# Designing a minibinder against a DUF1573 domain-containing protein

The starting design is a 78-residue minibinder whose two helices, joined by a loop, lie across strands and loops of a DUF1573 domain-containing protein from Rikenellaceae. Nothing here is measured: every structure and every effect on binding is a model's prediction.

Target: MAGQEPQEDRKGLERRQKAPSGPHMAFDRTSHDFGDVARHGGDLIKEFRFVNDGDEPLVIKKITKACSCLTVSYSRKPVLPGEASVIKIKYEPHKIEEGIFHRVIQIYSNSPEGVRLLTIQGNSIEDNTSRKRH

Starting binder: GLSPEEIRALIAILRRYERFYERILDEILREVRAEYRRRPKGSPPSPETLRLFEKMEPHIKRLHAVDDAIEALREALQ

The two are predicted to dock like this:
């Protein structure tokens, strides 16, 4: 029984602080459903808030999106450990055909867990009063 | 306008710049990581860390500008 080894306590503490460590994006939600929305009812906005609950600064290197219907706004500054930041997504339903949509946003950062995904979805409905512009 | 082949050639060039700025950024991030490993958890950023953040900023801006340009060109291929 080696329960009096102080070196084990130090090694265990150091490894635990390093093992879960590094920058990490902690989102409370990574998806959002807008439900039924009017195709010509204006832009849809969703802000995804995250906290860097890691122990190193987080830097977003780039965010990719599959559609010009999306605009993504975010801070290019490092997000310190314990600090919160926001990724704002604007979706323009009028730029896309009516119907069910599902859009994926890819966040590339220095986090060791790799690419993070955010999704938005909903159902874009043409107005009952018919528009001649579609 | 540019042909699809010309657009793809421009994208390839821009991806070389993208890799260049990513490499510089990753080097600076490795220095930030080393600095954070030397300090107690929860400490505010050191002056060295703040200097590294300032060094990083123009490369982040250029990386994002290159990626925006690549995206615009990819949309033109549609």
């Amino acid at each position: 029984m080696a329960g009096q080894e102080p070196q084990e306590d130090r090694k265990g503490l150091e490894r635990r602080q390093k093992a879960p460590s590094g920058p990490h994006m902690a989102f409370d939600r990574t998806s959002h459903d807008f439900g039924d929305v009017a195709r010509h009812g204006g832009d849809l906005i969703k802000e995804f808030r995250f906290v860097n609950d890691g122990d190193e600064p987080l830097v977003i290197k780039k965010i990719t999106k599959a559609c010009s219907c999306l605009t993504v706004s975010y801070s290019r500054k490092p997000v310190l450990p314990g600090e919160a930041s926001v990724i704002k997504i604007k979706y323009e339903p009028h730029k896309i055909e009516e119907g069910i949509f599902h859009r994926v946003i890819q966040i590339y950062s220095n986090s060791p867990e790799g690419v993070r995904l955010l999704t938005i979805q909903g159902n874009s409905i043409e107005d009952n009063t018919s528009r001649k512009r579609h | 306008g540019l042909s699809p082949e010309e657009i793809r050639a421009l994208i390839a060039i821009l991806r070389r710049y993208e890799r260049f700025y990513e490499r510089i950024l990753d080097e600076i991030l490795r220095e930030v990581r080393a600095e954070y490993r030397r300090r107690p958890k929860g400490s505010p950023p050191s002056p060295e860390t703040l200097r590294l953040f300032e060094k990083m900023e123009p490369h982040i801006k250029r990386l994002h500008a290159v990626d925006d340009a690549i995206e615009a060109l990819r949309e033109a291929l549609q």

On the binder's first helix, E18, D26 and R33 form salt bridges with target K62, K61 and E56, while L29, V32 and Y36 cover a patch around target P57 and V59. Loop residue K41 pairs with target D55. On the second helix, F53 rests against target P57, P78 and L80, H64 hydrogen-bonds to the target around Y74 and R76, and E71 pairs with target K65.

Each round alters the best design so far and is compared with it. Only improvements are carried forward.

## Round 1: L29Y/V32T

The L29Y/V32T variant is predicted to bind less tightly than the starting design. The binder's Y29 keeps target V59 but trades N110 for P78 and the R76 backbone, while T32 only grazes target P57. The binder shifts, and its F53 leaves that proline too. The larger ring may displace the helix, though either change could contribute.

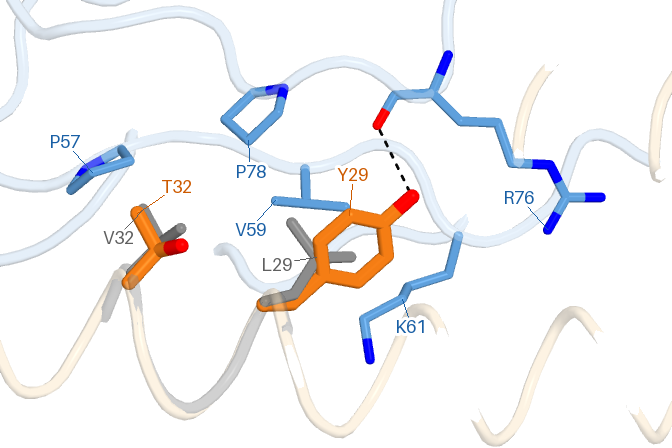
L29Y/V32T near target P57, V59, R76 and P78, with the old binder laid onto the new pose, old side chains gray, new ones orange and target residues blue. Throughout, dashed lines are the polar contacts of just the one model drawn; the text counts only contacts that most of the models share.

## Round 2: Y36E/F53Y

The Y36E/F53Y variant is expected to bind much less strongly. No reliable placement emerges, so only the old contacts can guide us. Both original rings cover target P57. Glutamate removes one and could bring negative charge near target E56, while tyrosine adds a hydroxyl to the other in largely nonpolar surroundings.

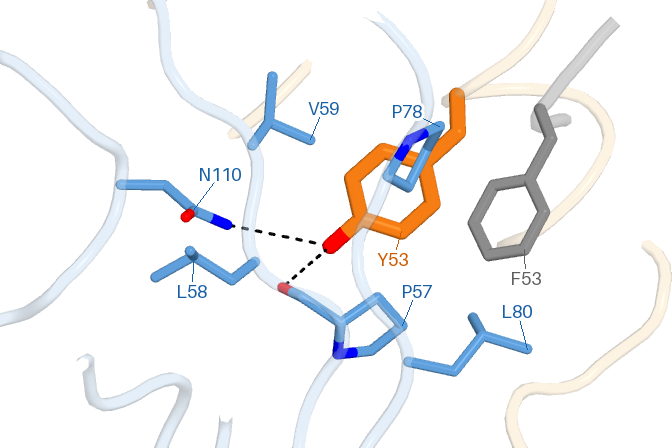
F53Y with target P57, V59, P78 and L80.

## Round 3: D26S/R33Q/Y36F

The predicted effect of D26S/R33Q/Y36F is weaker binding. Salt bridges to target K61 and E56 become hydrogen bonds from binder S26 and Q33. The binder's F36 keeps target P57 and P81 but lets go of E56. A new salt bridge from binder E22 to target K62 apparently does not make up the difference.

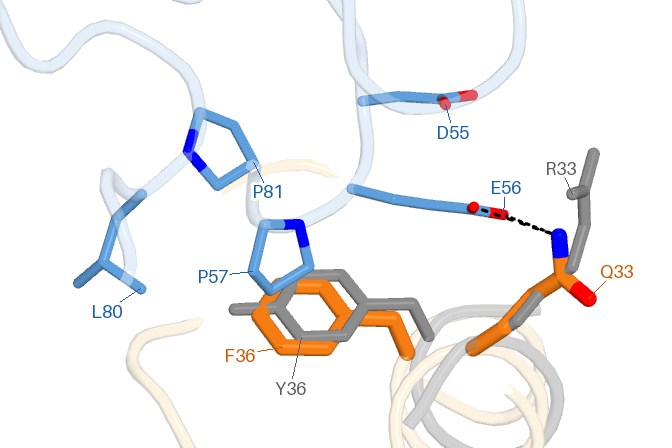
Y36F and R33Q with target D55, E56, P57 and P81.

## Round 4: V32F/H64K

With V32F/H64K in place, predicted binding is far weaker. The binder's F32 still meets target P57, but K64 loses the histidine's hydrogen bonds to target Y74, R76 and the K61 backbone. A positive side chain among target K61, K62 and R76 is a plausible liability.

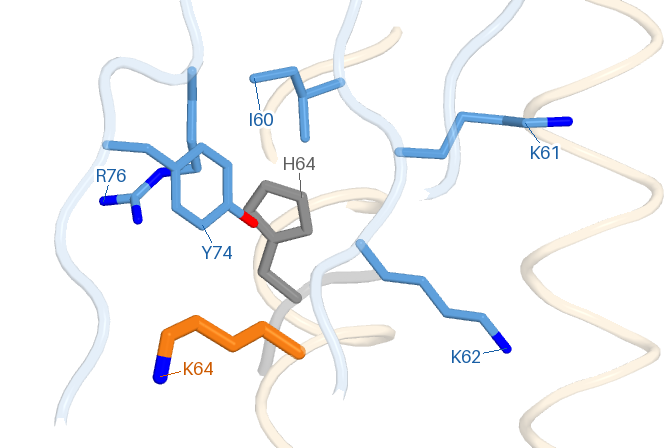
H64K with target K61, K62, Y74 and R76.

## Round 5: D26S/F53M

Next to the starting design, D26S/F53M is expected to bind much worse. This time binder S26 makes no lasting contact, leaving target K61 without that acidic partner. The binder's M53 reaches target P78 and L80 but misses P57, suggesting that a flexible chain covers this patch less well than a flat ring.

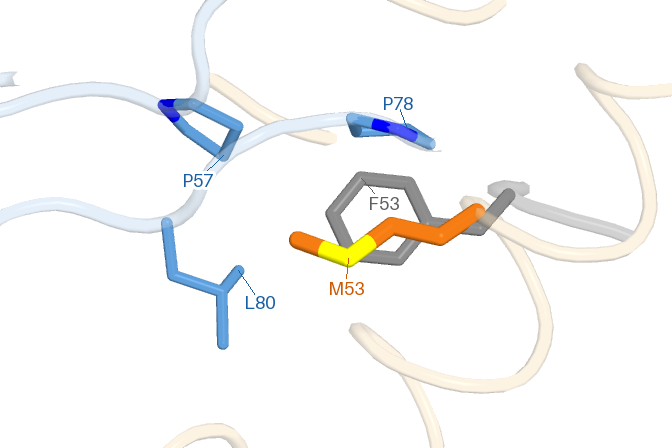
F53M with target P57, P78 and L80.

## Round 6: K41R/M56E/L63P

The K41R/M56E/L63P variant is predicted to bind far less tightly, and its position on the target is uncertain. Arginine preserves the charge that paired with target D55. The likelier problems are a glutamate where methionine touched nonpolar target V59, and a proline that disrupts the second helix's backbone hydrogen bonding.

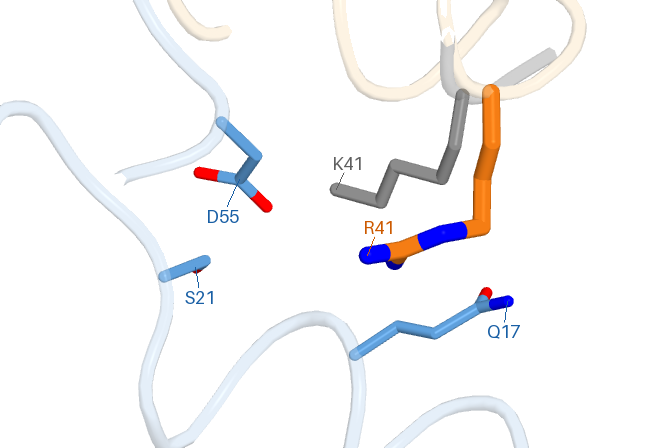
K41R near target Q17, S21 and D55, with the variant laid onto the earlier design's pose.

## Round 7: R33Q/F53A

The R33Q/F53A variant is computed to bind much less strongly. Binder Q33 hydrogen-bonds to target E56, but A53 loses the ring's hold on target P57, P78 and L80. The binder moves, breaking the salt bridge from its D26 to target K61. The missing ring is a reasonable suspect.

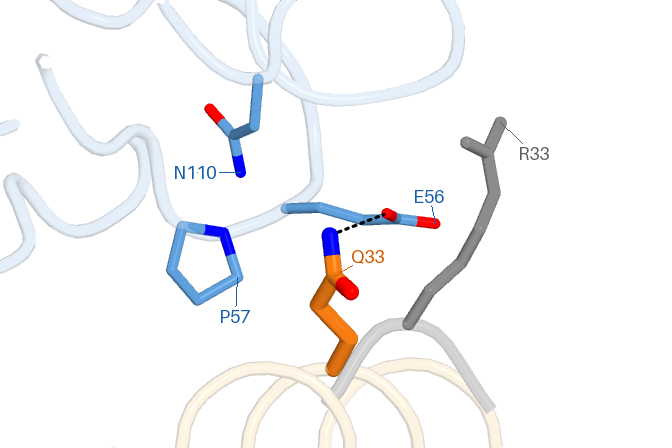
R33Q with target E56, P57 and N110.

## Round 8: L25A/F53Y

The expected effect of L25A/F53Y is a large loss of binding, with no dependable bound structure. Binder L25 only brushed target K61, though it may also support the binder's fold. F53Y has now accompanied large predicted losses with different partners, hinting that its hydroxyl suits the proline-rich patch poorly.

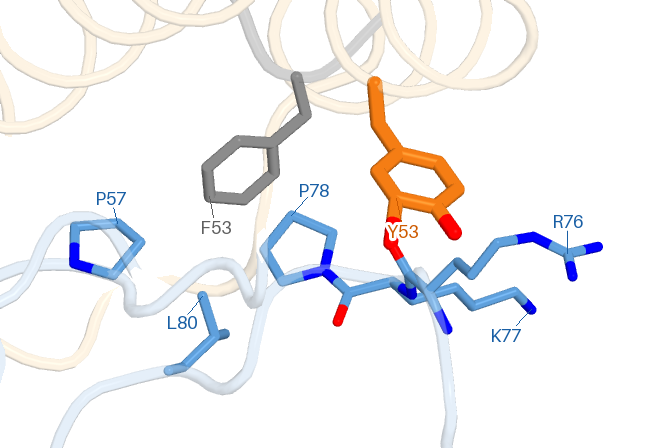
F53Y with target P57, P78 and L80.

## Round 9: F53A/D67E

With F53A/D67E in place, computed binding is weaker. Binder A53 retains only target P78. The longer E67 forms a salt bridge with target K62, which the aspartate scarcely reached. That may soften the loss of the ring, since the setback is smaller than in round 7.

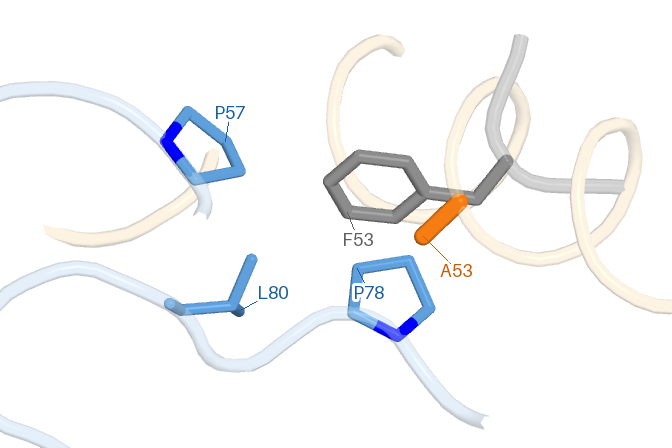
F53A with target P57, P78 and L80.

## Round 10: L29Q/M56I

Next to the starting design, L29Q/M56I is predicted to bind far worse and cannot be placed with confidence. Both original side chains lie against target V59. Glutamine brings a polar amide to this nonpolar contact, and the shorter, branched isoleucine may not fit where methionine does.

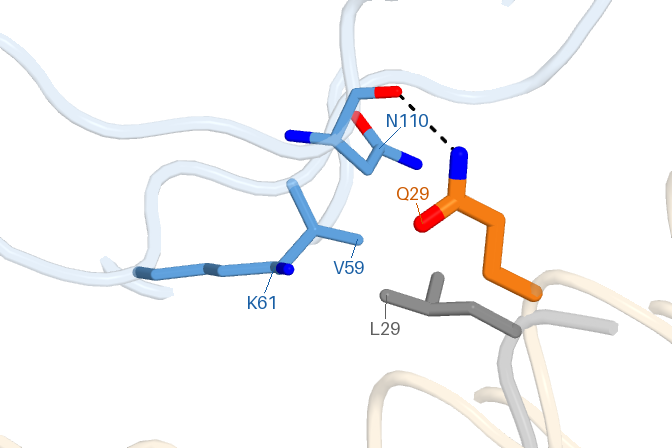
L29Q with target V59, K61 and N110.

## Round 11: R33Y/Y36N/K41T

The R33Y/Y36N/K41T variant is expected to bind much less tightly, again without a trustworthy placement. It removes the positive partners of target D55 and E56, along with the ring covering target P57 and P81. Together these changes probably leave little to hold that end of the binder.

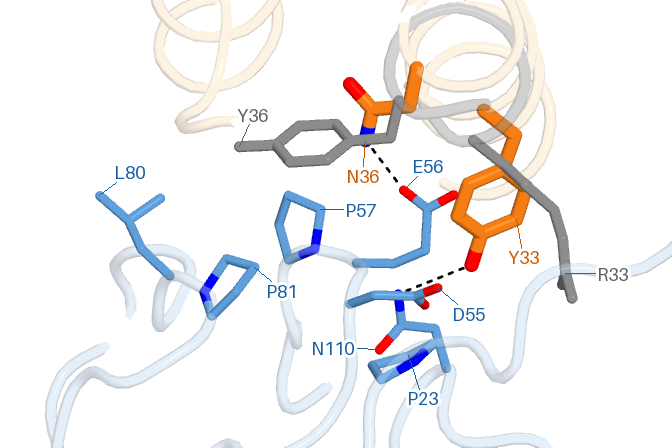
Y36N and R33Y with target D55, E56, P57 and P81.

## Round 12: R33Q/I60K/L63Y

The R33Q/I60K/L63Y variant is predicted to bind more strongly, and becomes the best design so far. Binder K60 replaces isoleucine's contact with target R76 with a hydrogen bond to its backbone. Binder Y63 spans target K61 and K62, where leucine met only K61; lysine's hydrocarbon stem makes a good surface for a ring. Binder E22 also gains a salt bridge to target K61.

Binder Q33 keeps a hydrogen bond to target E56. Since R33Q also appeared in variants predicted to be weaker, the second helix may supply the gain, but no change is isolated.

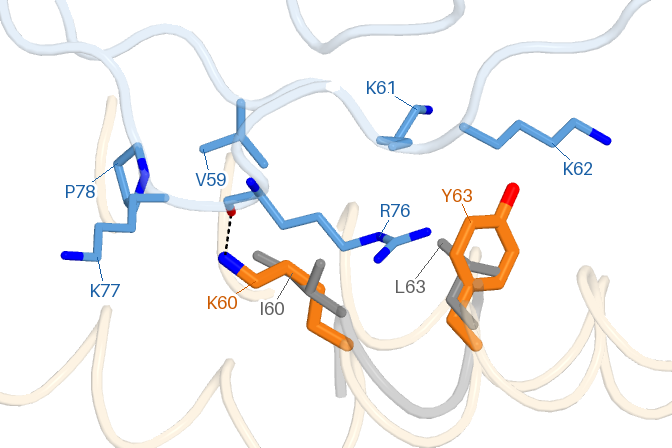
I60K/L63Y with target K61, K62, R76 and P78.

## Round 13: K61I/H64S

The modelled effect of K61I/H64S is stronger binding, and both changes are kept. The binder's own K61 had no lasting contact, whereas I61 lies against target R76, which also gains a salt bridge from binder E57. Binder S64 gives up the histidine's hydrogen bonds and hardly reaches the target, so those bonds seem dispensable here. Removing a positive charge near the target arginine may help.

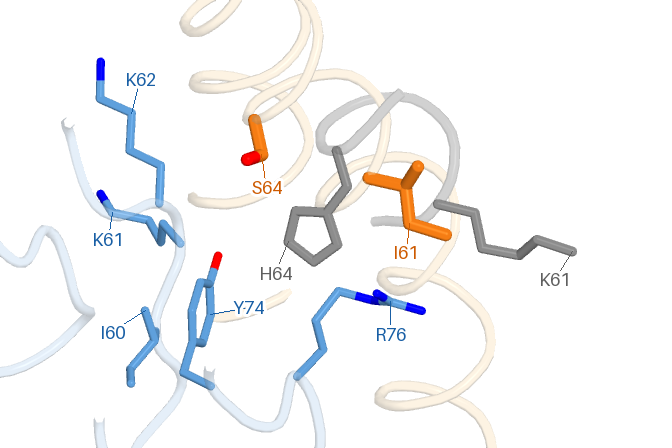
H64S and K61I with target K61, K62, Y74 and R76.

## Round 14: D67S/E71R

With D67S/E71R in place, predicted binding is stronger again, and this variant goes forward. Binder D67, by now salt-bridged to target K62, becomes a serine that hydrogen-bonds to it. Binder E71 had only a faint contact left with target K65 and A66, and R71 lies against both. Yet it puts like charges close together, and binder E22 loses its salt bridge. The contacts do not fully explain the gain.

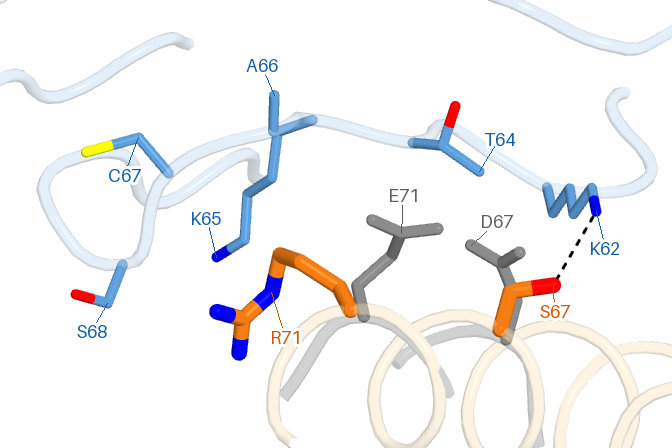
E71R and D67S with target K62, K65, A66 and S68.

## Round 15: F53Y/Y63L/D68A

Next to the best design so far, F53Y/Y63L/D68A is computed to bind much worse. Binder Y53 holds target P78 but loses P57 and L80, consistent with the earlier doubts about its hydroxyl. Binder L63 still touches target K61 and K62, and A68 gives up only a marginal contact with target K65. Binder I61 also leaves target R76.

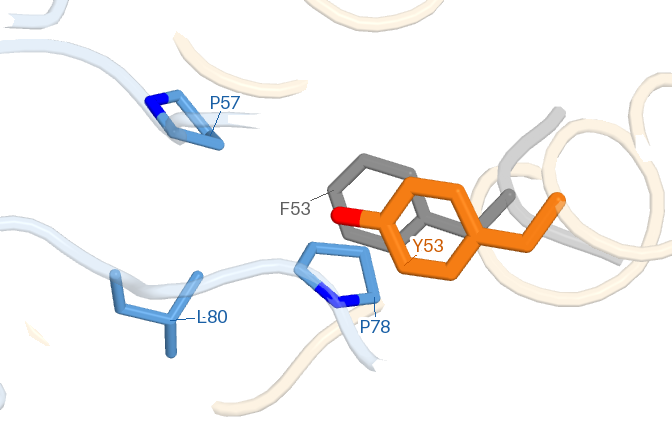
F53Y with target P57, P78 and L80.

## Round 16: E57Q/S64K

The E57Q/S64K variant is predicted to bind far less tightly, and no convincing complex emerges. Glutamine removes the charge that paired with target R76, while lysine adds one near target K61 and K62. Both make the binder more positive opposite a positive surface, echoing round 4.

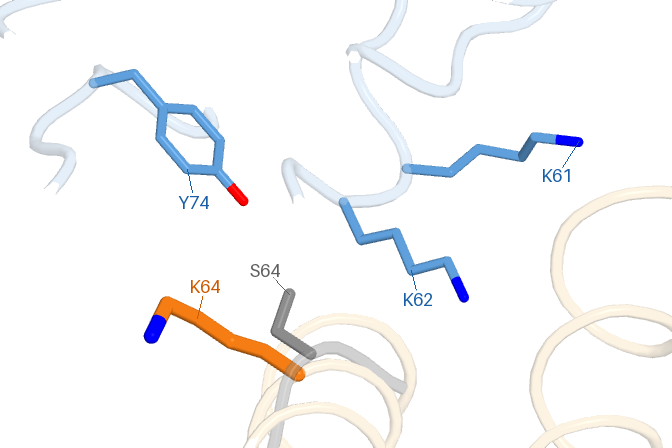
S64K near target K61, K62 and Y74, with the variant laid onto the earlier design's pose.

## Round 17: E27P/Q33L

The E27P/Q33L variant is expected to bind much less strongly. Binder L33 touches target E56 but cannot hydrogen-bond to it. Position 27 makes no lasting target contact either way, yet proline could distort the first helix. That would fit the loss of contacts from binder L25 to target K61 and from binder F53 to target P57.

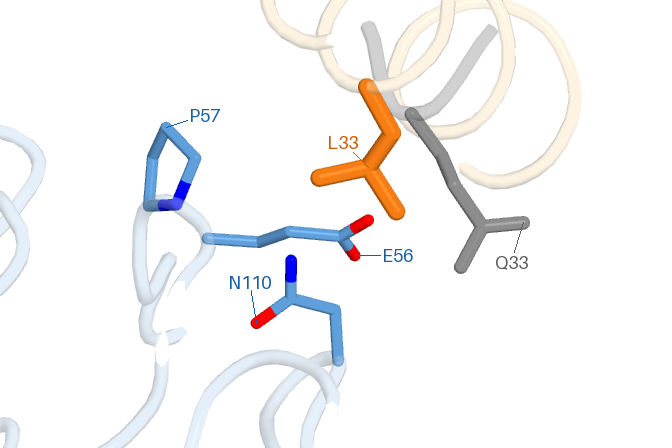
Q33L with target E56, P57 and N110.

## Round 18: Y63L/E75A

The predicted effect of Y63L/E75A is weaker binding. Binder E75 hydrogen-bonds to the side chain and backbone of target S68; alanine can do neither, and binder R71 also slips off target A66. Binder L63 still meets target K61 and K62, so the lost hydrogen bonds offer the clearer explanation, though the smaller side chain may matter too.

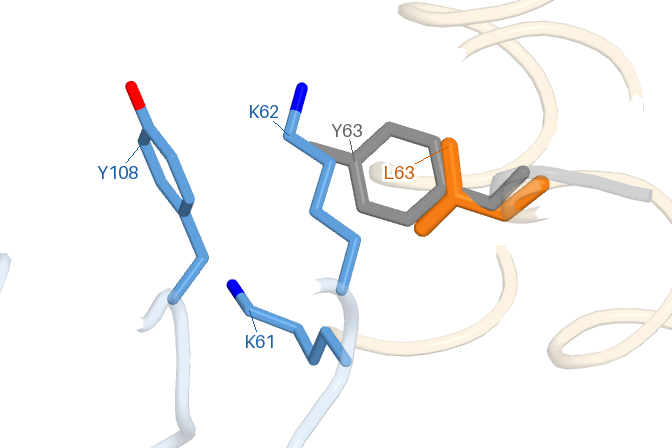
Y63L with target K61, K62 and Y108.

## What this target wants from a binder

The best design overall comes from round 14 and carries R33Q/I60K/K61I/L63Y/H64S/D67S/E71R. It has a confidently modelled interface and is predicted to bind far better than the start.

Final binder: GLSPEEIRALIAILRRYERFYERILDEILREVQAEYRRRPKGSPPSPETLRLFEKMEPHKIRYSAVSDAIRALREALQ

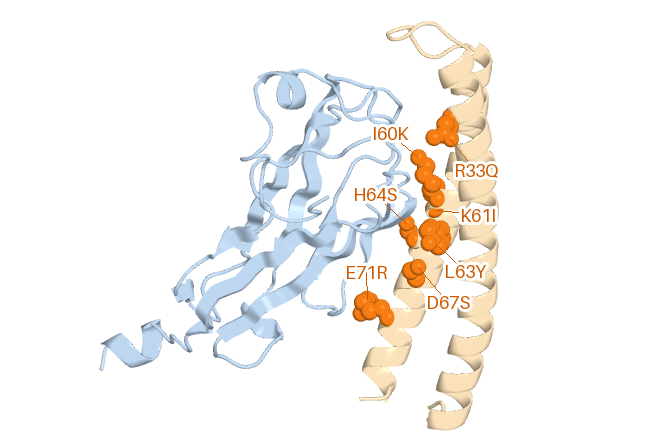
The final complex, with the target pale blue, the binder pale orange and side chains that differ from the start as orange spheres.

The predictions favor close nonpolar coverage of target P57, V59, P78 and L80, supplied by binder L29, Y36, M56 and F53. Every variant replacing that phenylalanine fares worse, although each also carries other changes.

Around this patch, the favored design pairs binder E18, D26 and E57 with target K62, K61 and R76, and binder K41 and R37 with target D55 and E56. Binder Y63 and I61 lie along the target's long basic side chains, and position 64 is small and neutral. Hydrogen bonds come from binder Q33, K60, S67 and E75, reaching target E56, the R76 backbone, K62 and S68 respectively.

The predictions argue against prolines within the helices, added polarity over the nonpolar patch, lysine at binder position 64, and removing the acids at positions 26, 57 and 75. Positive charge must be judged site by site, since binder K60 and R71 both arrive in improved variants despite their basic neighbors on the target.